Scientist: The target is a DUF2513 domain-containing protein from Bacillota, possibly just one domain of it.

Target sequence: MKLNPDCVRDILLSVESICTCNRIMNYNSDSEDNPKLLRKYPCDEIVYHIQQCDKHGFLVDVNIRIEDEVYYINIKDLSPRGHAFIANIREDDIWNETKSIAEKVGSLSLPILAQIAENVIAERIESQTNLNYQ

Starting design, a 69-residue minibinder: SELARLQAIKDYYLKRAVWALVKYIKTKDAGENTKRYKRLHKYYDKRYRKIARKEKKLLRKIKAVKAAQ

In silico complex, binder last:
Amino acid sequence: MKLNPDCVRDILLSVESICTCNRIMNYNSDSEDNPKLLRKYPCDEIVYHIQQCDKHGFLVDVNIRIEDEVYYINIKDLSPRGHAFIANIREDDIWNETKSIAEKVGSLSLPILAQIAENVIAERIESQTNLNYQ
Amino acid sequence: SELARLQAIKDYYLKRAVWALVKYIKTKDAGENTKRYKRLHKYYDKRYRKIARKEKKLLRKIKAVKAAQ
């Protein structure tokens, strides 16, 4: 499945919003009570992108159980890497520029997407610093 | 460790490859000469992918040893 950056962002935003020291995020492929941001995606797309986020170290304590073709997913928290990534892409203008660059990558992966976001922010800070030294 | 060393090298090449890609796109959009950044992106992307393959091989070896225990 092709990486969908908006699906990644919505998963990570949902985890940030829901997870606390006393609460974990649940996603069940047959549930009506899934996180609001995730309801617009097919369940196979959500499962794929949760697995990508976990594989690349953005999530903590992901548990995936399958019974009778139904997915039951628990996510404890964002990792430090997940927090850093969300901090970079929370603003829509940063996110839209990040996606515009990502569309030009022939083989987009989650590490590449995250690094593009870091570079977008770094170049904006550099531009502001140069203006302030005048 | 060897894994930590490969991961550090991989992260360095990823940062350089993406930096050069972003510069290439921005210079192209501005109508400026893109030759330098296109060359830098190609160099760093190739090295990133080579190290990523080495890391993948090492991770499979570690997993196989762990599964045999």

What does the site look like?

Colleague: It is mostly helical, with the target's nonpolar Ile101, Pro111, Ile112 and Ile116 alongside polar Gln115 and Asn119 and charged Glu97, Lys104 and Glu123. The binder meets it mainly with its first helix. Every structure and effect on binding here is computed, not measured.

Scientist: Does changing the binder's Lys23 to Glu leave less affinity than the starting design, our initial reference?

Colleague: Yes, it is predicted to retain less. Lys23, in the first helix, forms a salt bridge with the target's Glu123, whereas Glu finds no lasting partner. Reversing the charge probably turns attraction into repulsion, and Lys stays.

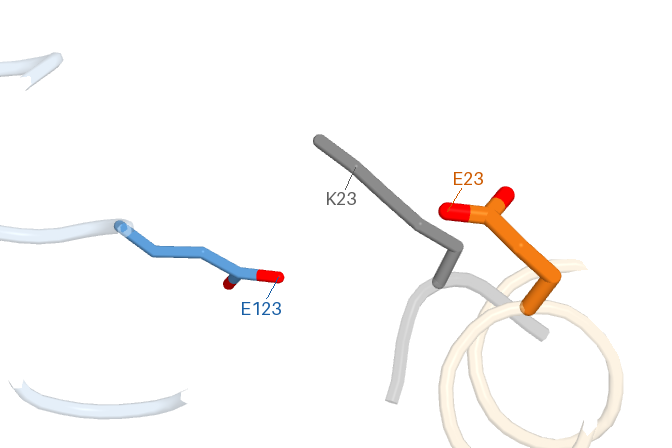
Binder Lys23 to Glu beside target Glu123, with the old side chain gray, the new one orange and the target blue. Dashes in these pictures mark polar contacts in a single prediction; the text counts only contacts that most of the models share.

Scientist: Is it a worse binder after changing Tyr48 to Ser, in its second helix?

Colleague: Yes, predicted binding is far worse. Tyr48 only grazes the target's Pro111, and Ser makes no steady contact. The binder's Leu14 also loses its packing against Pro111 and Gln115, so the ring may support the interface indirectly.

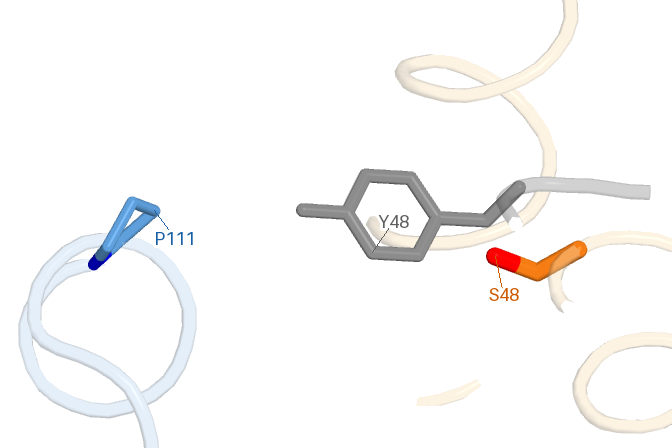
Binder Tyr48 to Ser, with target Pro111.

Scientist: How does Tyr48 to Met affect the bound state?

Colleague: The modelled bound state is destabilised. Met also loses the light touch on Pro111, and the binder's Leu14 comes off target Ile112, although its Lys23 gains a salt bridge to target Glu126. A flexible nonpolar chain seems to replace the ring only partly, so Tyr stays.

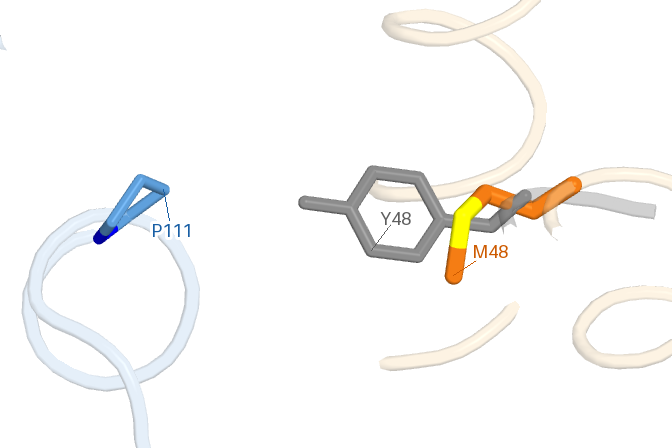
Binder Tyr48 to Met, with target Pro111.

Scientist: If the binder carried Ile25 to Arg in its first helix, would binding get stronger?

Colleague: No, it is expected to weaken. Ile25 rests against the target's Ile101 and Lys104. Arg keeps the Ile101 contact and hydrogen-bonds to target Ser100, but brings its positive charge close to Lys104. Elsewhere, binder Leu21 gains Ile101 and binder Lys15 loses Gln115. Repulsion plausibly outweighs the gains, and the change is dropped.

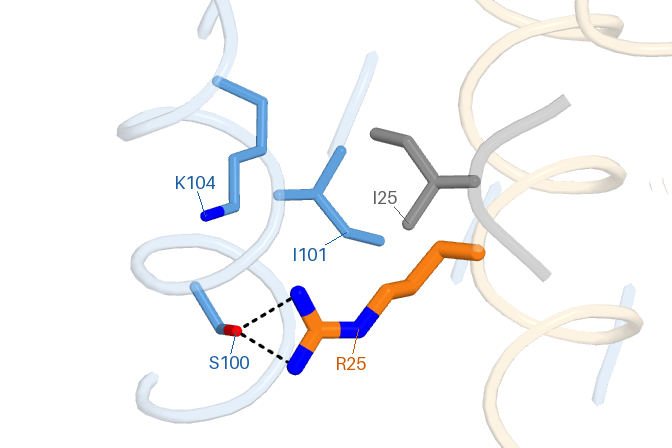
Binder Ile25 to Arg, with target Ser100, Ile101 and Lys104.

Scientist: Does the candidate with Lys15 to Gln retain less affinity than the reference?

Colleague: No, its predicted affinity is about the same. Either side chain at this first-helix position lies against the target's Gln115, which suggests the contact needs no charge. The reference keeps Lys.

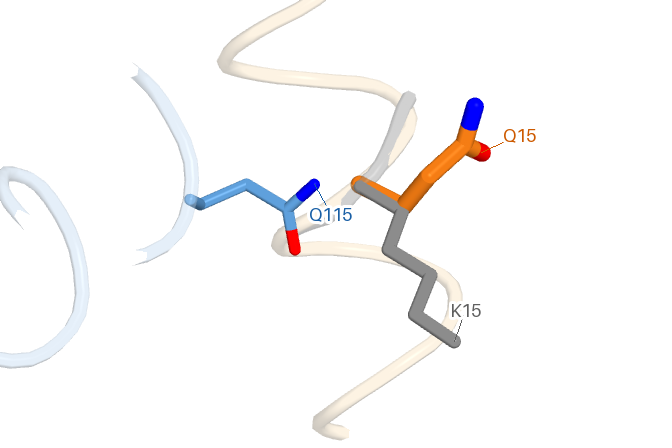
Binder Lys15 to Gln, with target Gln115.

Scientist: Is the binder worse after Lys26 to Asn, further along that helix?

Colleague: Yes, it is predicted to bind far worse. Lys26 makes a salt bridge with the target's Glu123, which short, neutral Asn cannot form. This candidate cannot be placed on the target with confidence, so its contacts are unknown and it is set aside.

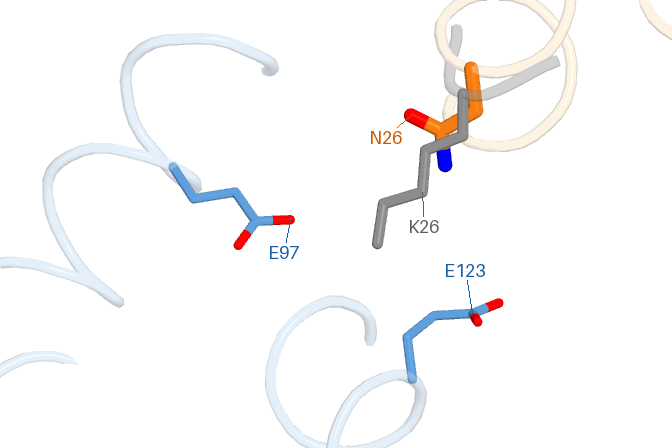
Binder Lys26 to Asn, with target Glu97 and Glu123.

Scientist: What does changing the binder's Val22 to Ile do to the bound state?

Colleague: It stabilises the predicted complex. Val22, in the first helix, touches the target's Ile101, and Ile keeps that contact while reaching Asn119. The binder's Tyr48 also settles against target Ile112. The extra carbon probably fills spare room, and this candidate becomes the reference.

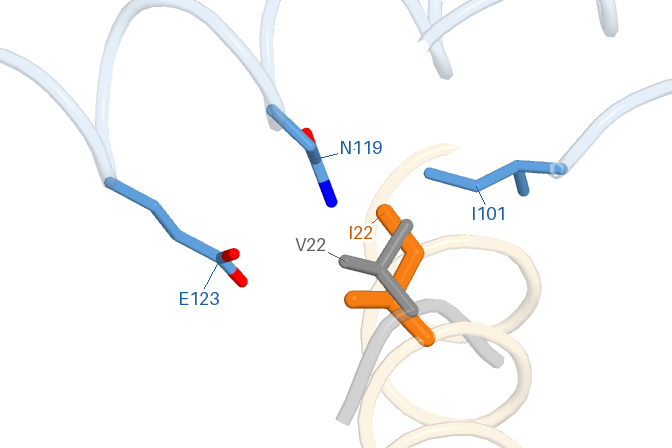
Binder Val22 to Ile, with target Ile101, Asn119 and Glu123.

Scientist: Would Leu14 to Asn, earlier in the binder's first helix, strengthen binding?

Colleague: No, predicted binding weakens greatly. Leu14 nestles against the target's Pro111, Ile112 and Gln115, while the Asn candidate has no reliable bound arrangement. A small polar amide is presumably a poor match for that largely nonpolar patch. Leu stays.

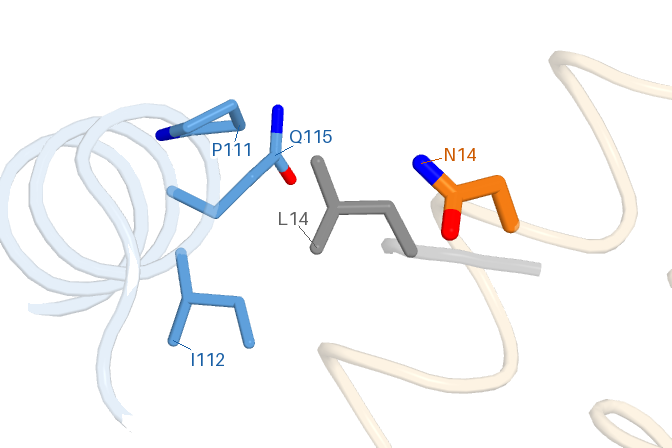
Binder Leu14 to Asn, with target Pro111, Ile112 and Gln115.

Scientist: Does the binder hold less affinity with Lys26 to Arg?

Colleague: No, it is predicted to hold more. Lys pairs with the target's Glu123, whereas Arg bridges to both Glu97 and Glu123. Its longer reach and broad charged tip likely let it span the acids. The new reference carries Ile22 and Arg26.

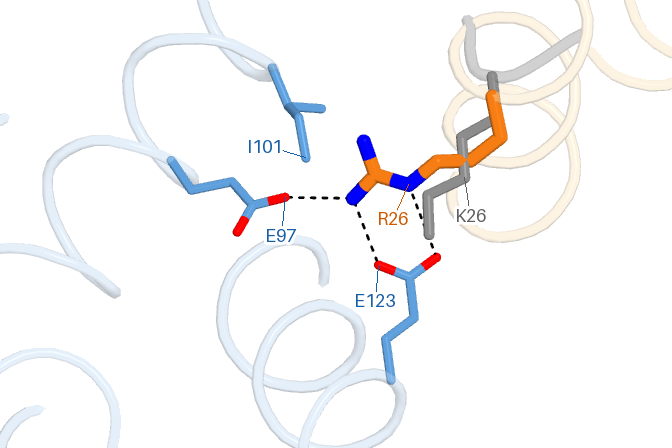
Binder Lys26 to Arg, with target Glu97, Ile101 and Glu123.

Scientist: Is it a worse binder after Arg26 to Glu?

Colleague: Yes, far worse in the prediction. Where Arg pairs with the target's Glu97 and Glu123, this change offers another negative charge. Repulsion is the likely cause, though no trustworthy placement of the binder emerges to show it.

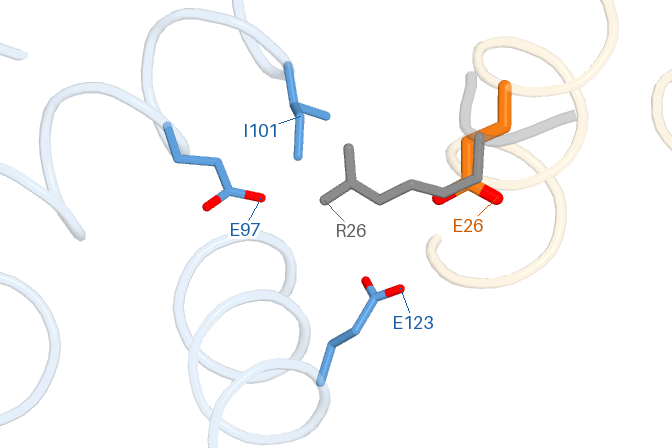
Binder Arg26 to Glu, with target Glu97, Ile101 and Glu123.

Scientist: How would you characterise the impact of Arg26 to Ile?

Colleague: The computed bound state is strongly destabilised. The binder's placement is again uncertain. Ile neither repels the target's acids nor forms salt bridges with them, so losing the positive charge appears costly in itself.

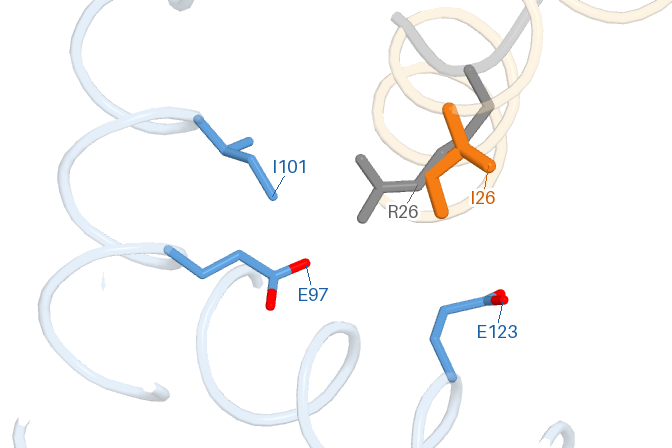
Binder Arg26 to Ile, with target Glu97, Ile101 and Glu123.

Scientist: If the binder carried Leu14 to Phe, would it bind more strongly?

Colleague: No, binding is expected to stay about the same. Phe covers the target's Pro111, Ile112 and Gln115, as Leu does. The binder's Leu21, Ile22 and Asp29 gain contacts with target Val105, Ile116 and Lys104, respectively. Meanwhile its Val18 loses Ile116 and Asn119, and its Ile25 loses Ile101. These shifts may cancel out, and the reference keeps Leu.

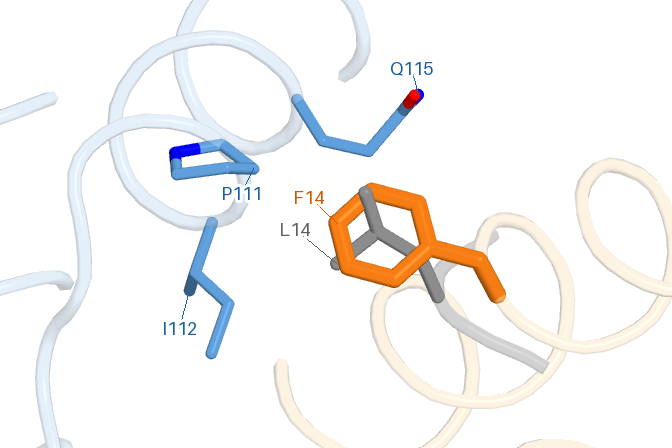
Binder Leu14 to Phe, with target Pro111, Ile112 and Gln115.

Scientist: Does the candidate with Arg26 to Val retain less affinity?

Colleague: Yes, its predicted affinity is much lower. The salt bridges to the target's Glu97 and Glu123 vanish, and Val makes no lasting contact in their place. It seems to lack both the reach and the charge, so Arg stays.

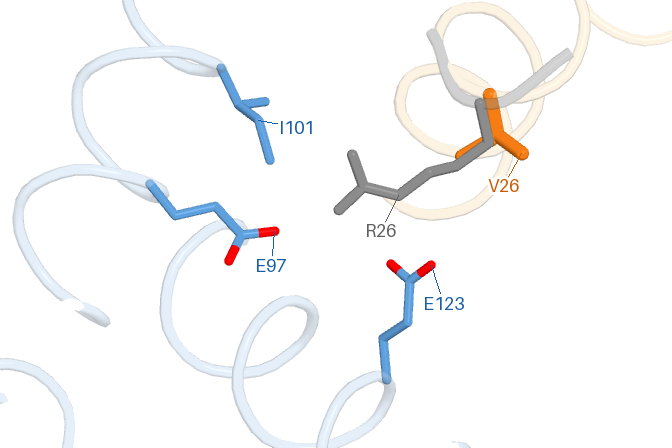
Binder Arg26 to Val, with target Glu97, Ile101 and Glu123.

Scientist: Is the binder worse after Leu14 to Asn now that it carries Arg26?

Colleague: Yes, it is again predicted to bind far worse. Leu's packing against the target's Pro111, Ile112 and Gln115 gives way to a complex too uncertain to interpret. Arg26 apparently cannot compensate for losing that nonpolar side chain.

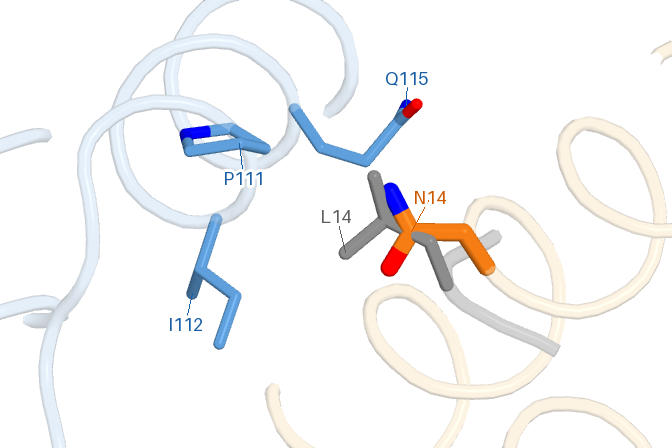
Binder Leu14 to Asn, with target Pro111, Ile112 and Gln115.

Scientist: How does Val18 to Ile, in the binder's first helix, affect the bound state?

Colleague: It greatly destabilises the modelled complex. Both side chains touch the target's Gln115, Ile116 and Asn119. In the binder's second helix, however, Tyr48 leaves target Ile112 and Arg49 loses a hydrogen bond to the backbone of target Ser107. Extra bulk may shift the binder, but the contacts don't clearly explain so large a drop. Val stays.

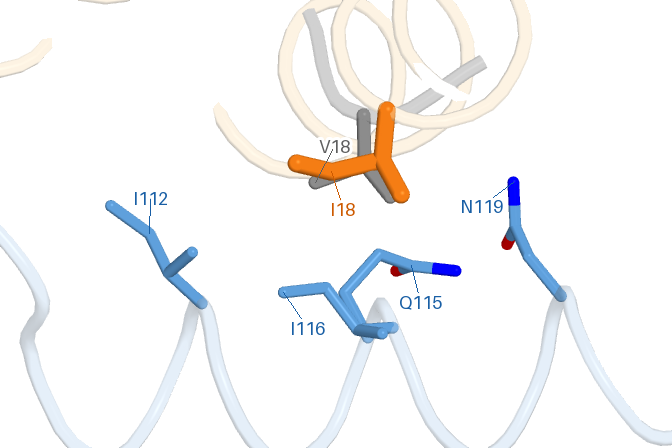
Binder Val18 to Ile, with target Ile112, Gln115, Ile116 and Asn119.

Scientist: Would changing the binder's Leu14 to Met strengthen binding?

Colleague: No, predicted binding stays about the same. Like Leu, Met lies against the target's Pro111, Ile112 and Gln115, suggesting that various large nonpolar side chains suit this patch. Binder Val18 loses Asn119, and the same Tyr48 and Arg49 contacts disappear, so their loss alone is unlikely to explain the previous result. The reference keeps Leu.

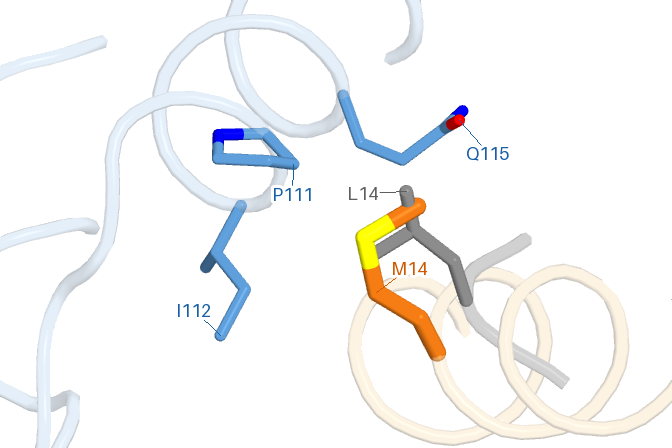
Binder Leu14 to Met, with target Pro111, Ile112 and Gln115.

Scientist: Which design comes out best overall?

Colleague: The one combining Val22 to Ile and Lys26 to Arg. It is predicted to bind far better than the start, with a confidently modelled interface.

Final sequence: SELARLQAIKDYYLKRAVWALIKYIRTKDAGENTKRYKRLHKYYDKRYRKIARKEKKLLRKIKAVKAAQ

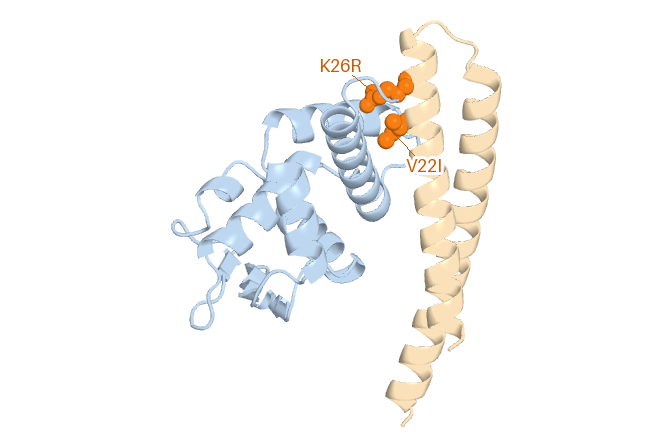
The final complex, with the target pale blue, the binder pale orange and its changed side chains, Ile22 and Arg26, as orange spheres.

Scientist: What does this target want from a binder?

Colleague: The predictions favor a nonpolar stripe along the binder's first helix, at positions 14, 18, 21, 22 and 25, covering the target from Pro111 and Ile112 across to Ile101. Preferred size varies along it. Position 14 accepts Leu, Phe or Met but not Asn, position 18 strongly prefers Val to Ile, and position 22 prefers Ile to Val. At neighbouring position 15, Lys and Gln serve about equally.

They also favor positive charge facing the target's acids: Lys at binder position 23 for Glu123, and Arg at 26 to span Glu97 and Glu123. In the second helix, Tyr48 is favored over Ser or Met, while Arg49 offers a hydrogen bond to the target's backbone that may be dispensable. The choices to avoid, on these predictions, include Glu at 23 or 26, shorter neutral side chains at 26, and Arg at 25 beside the target's Lys104.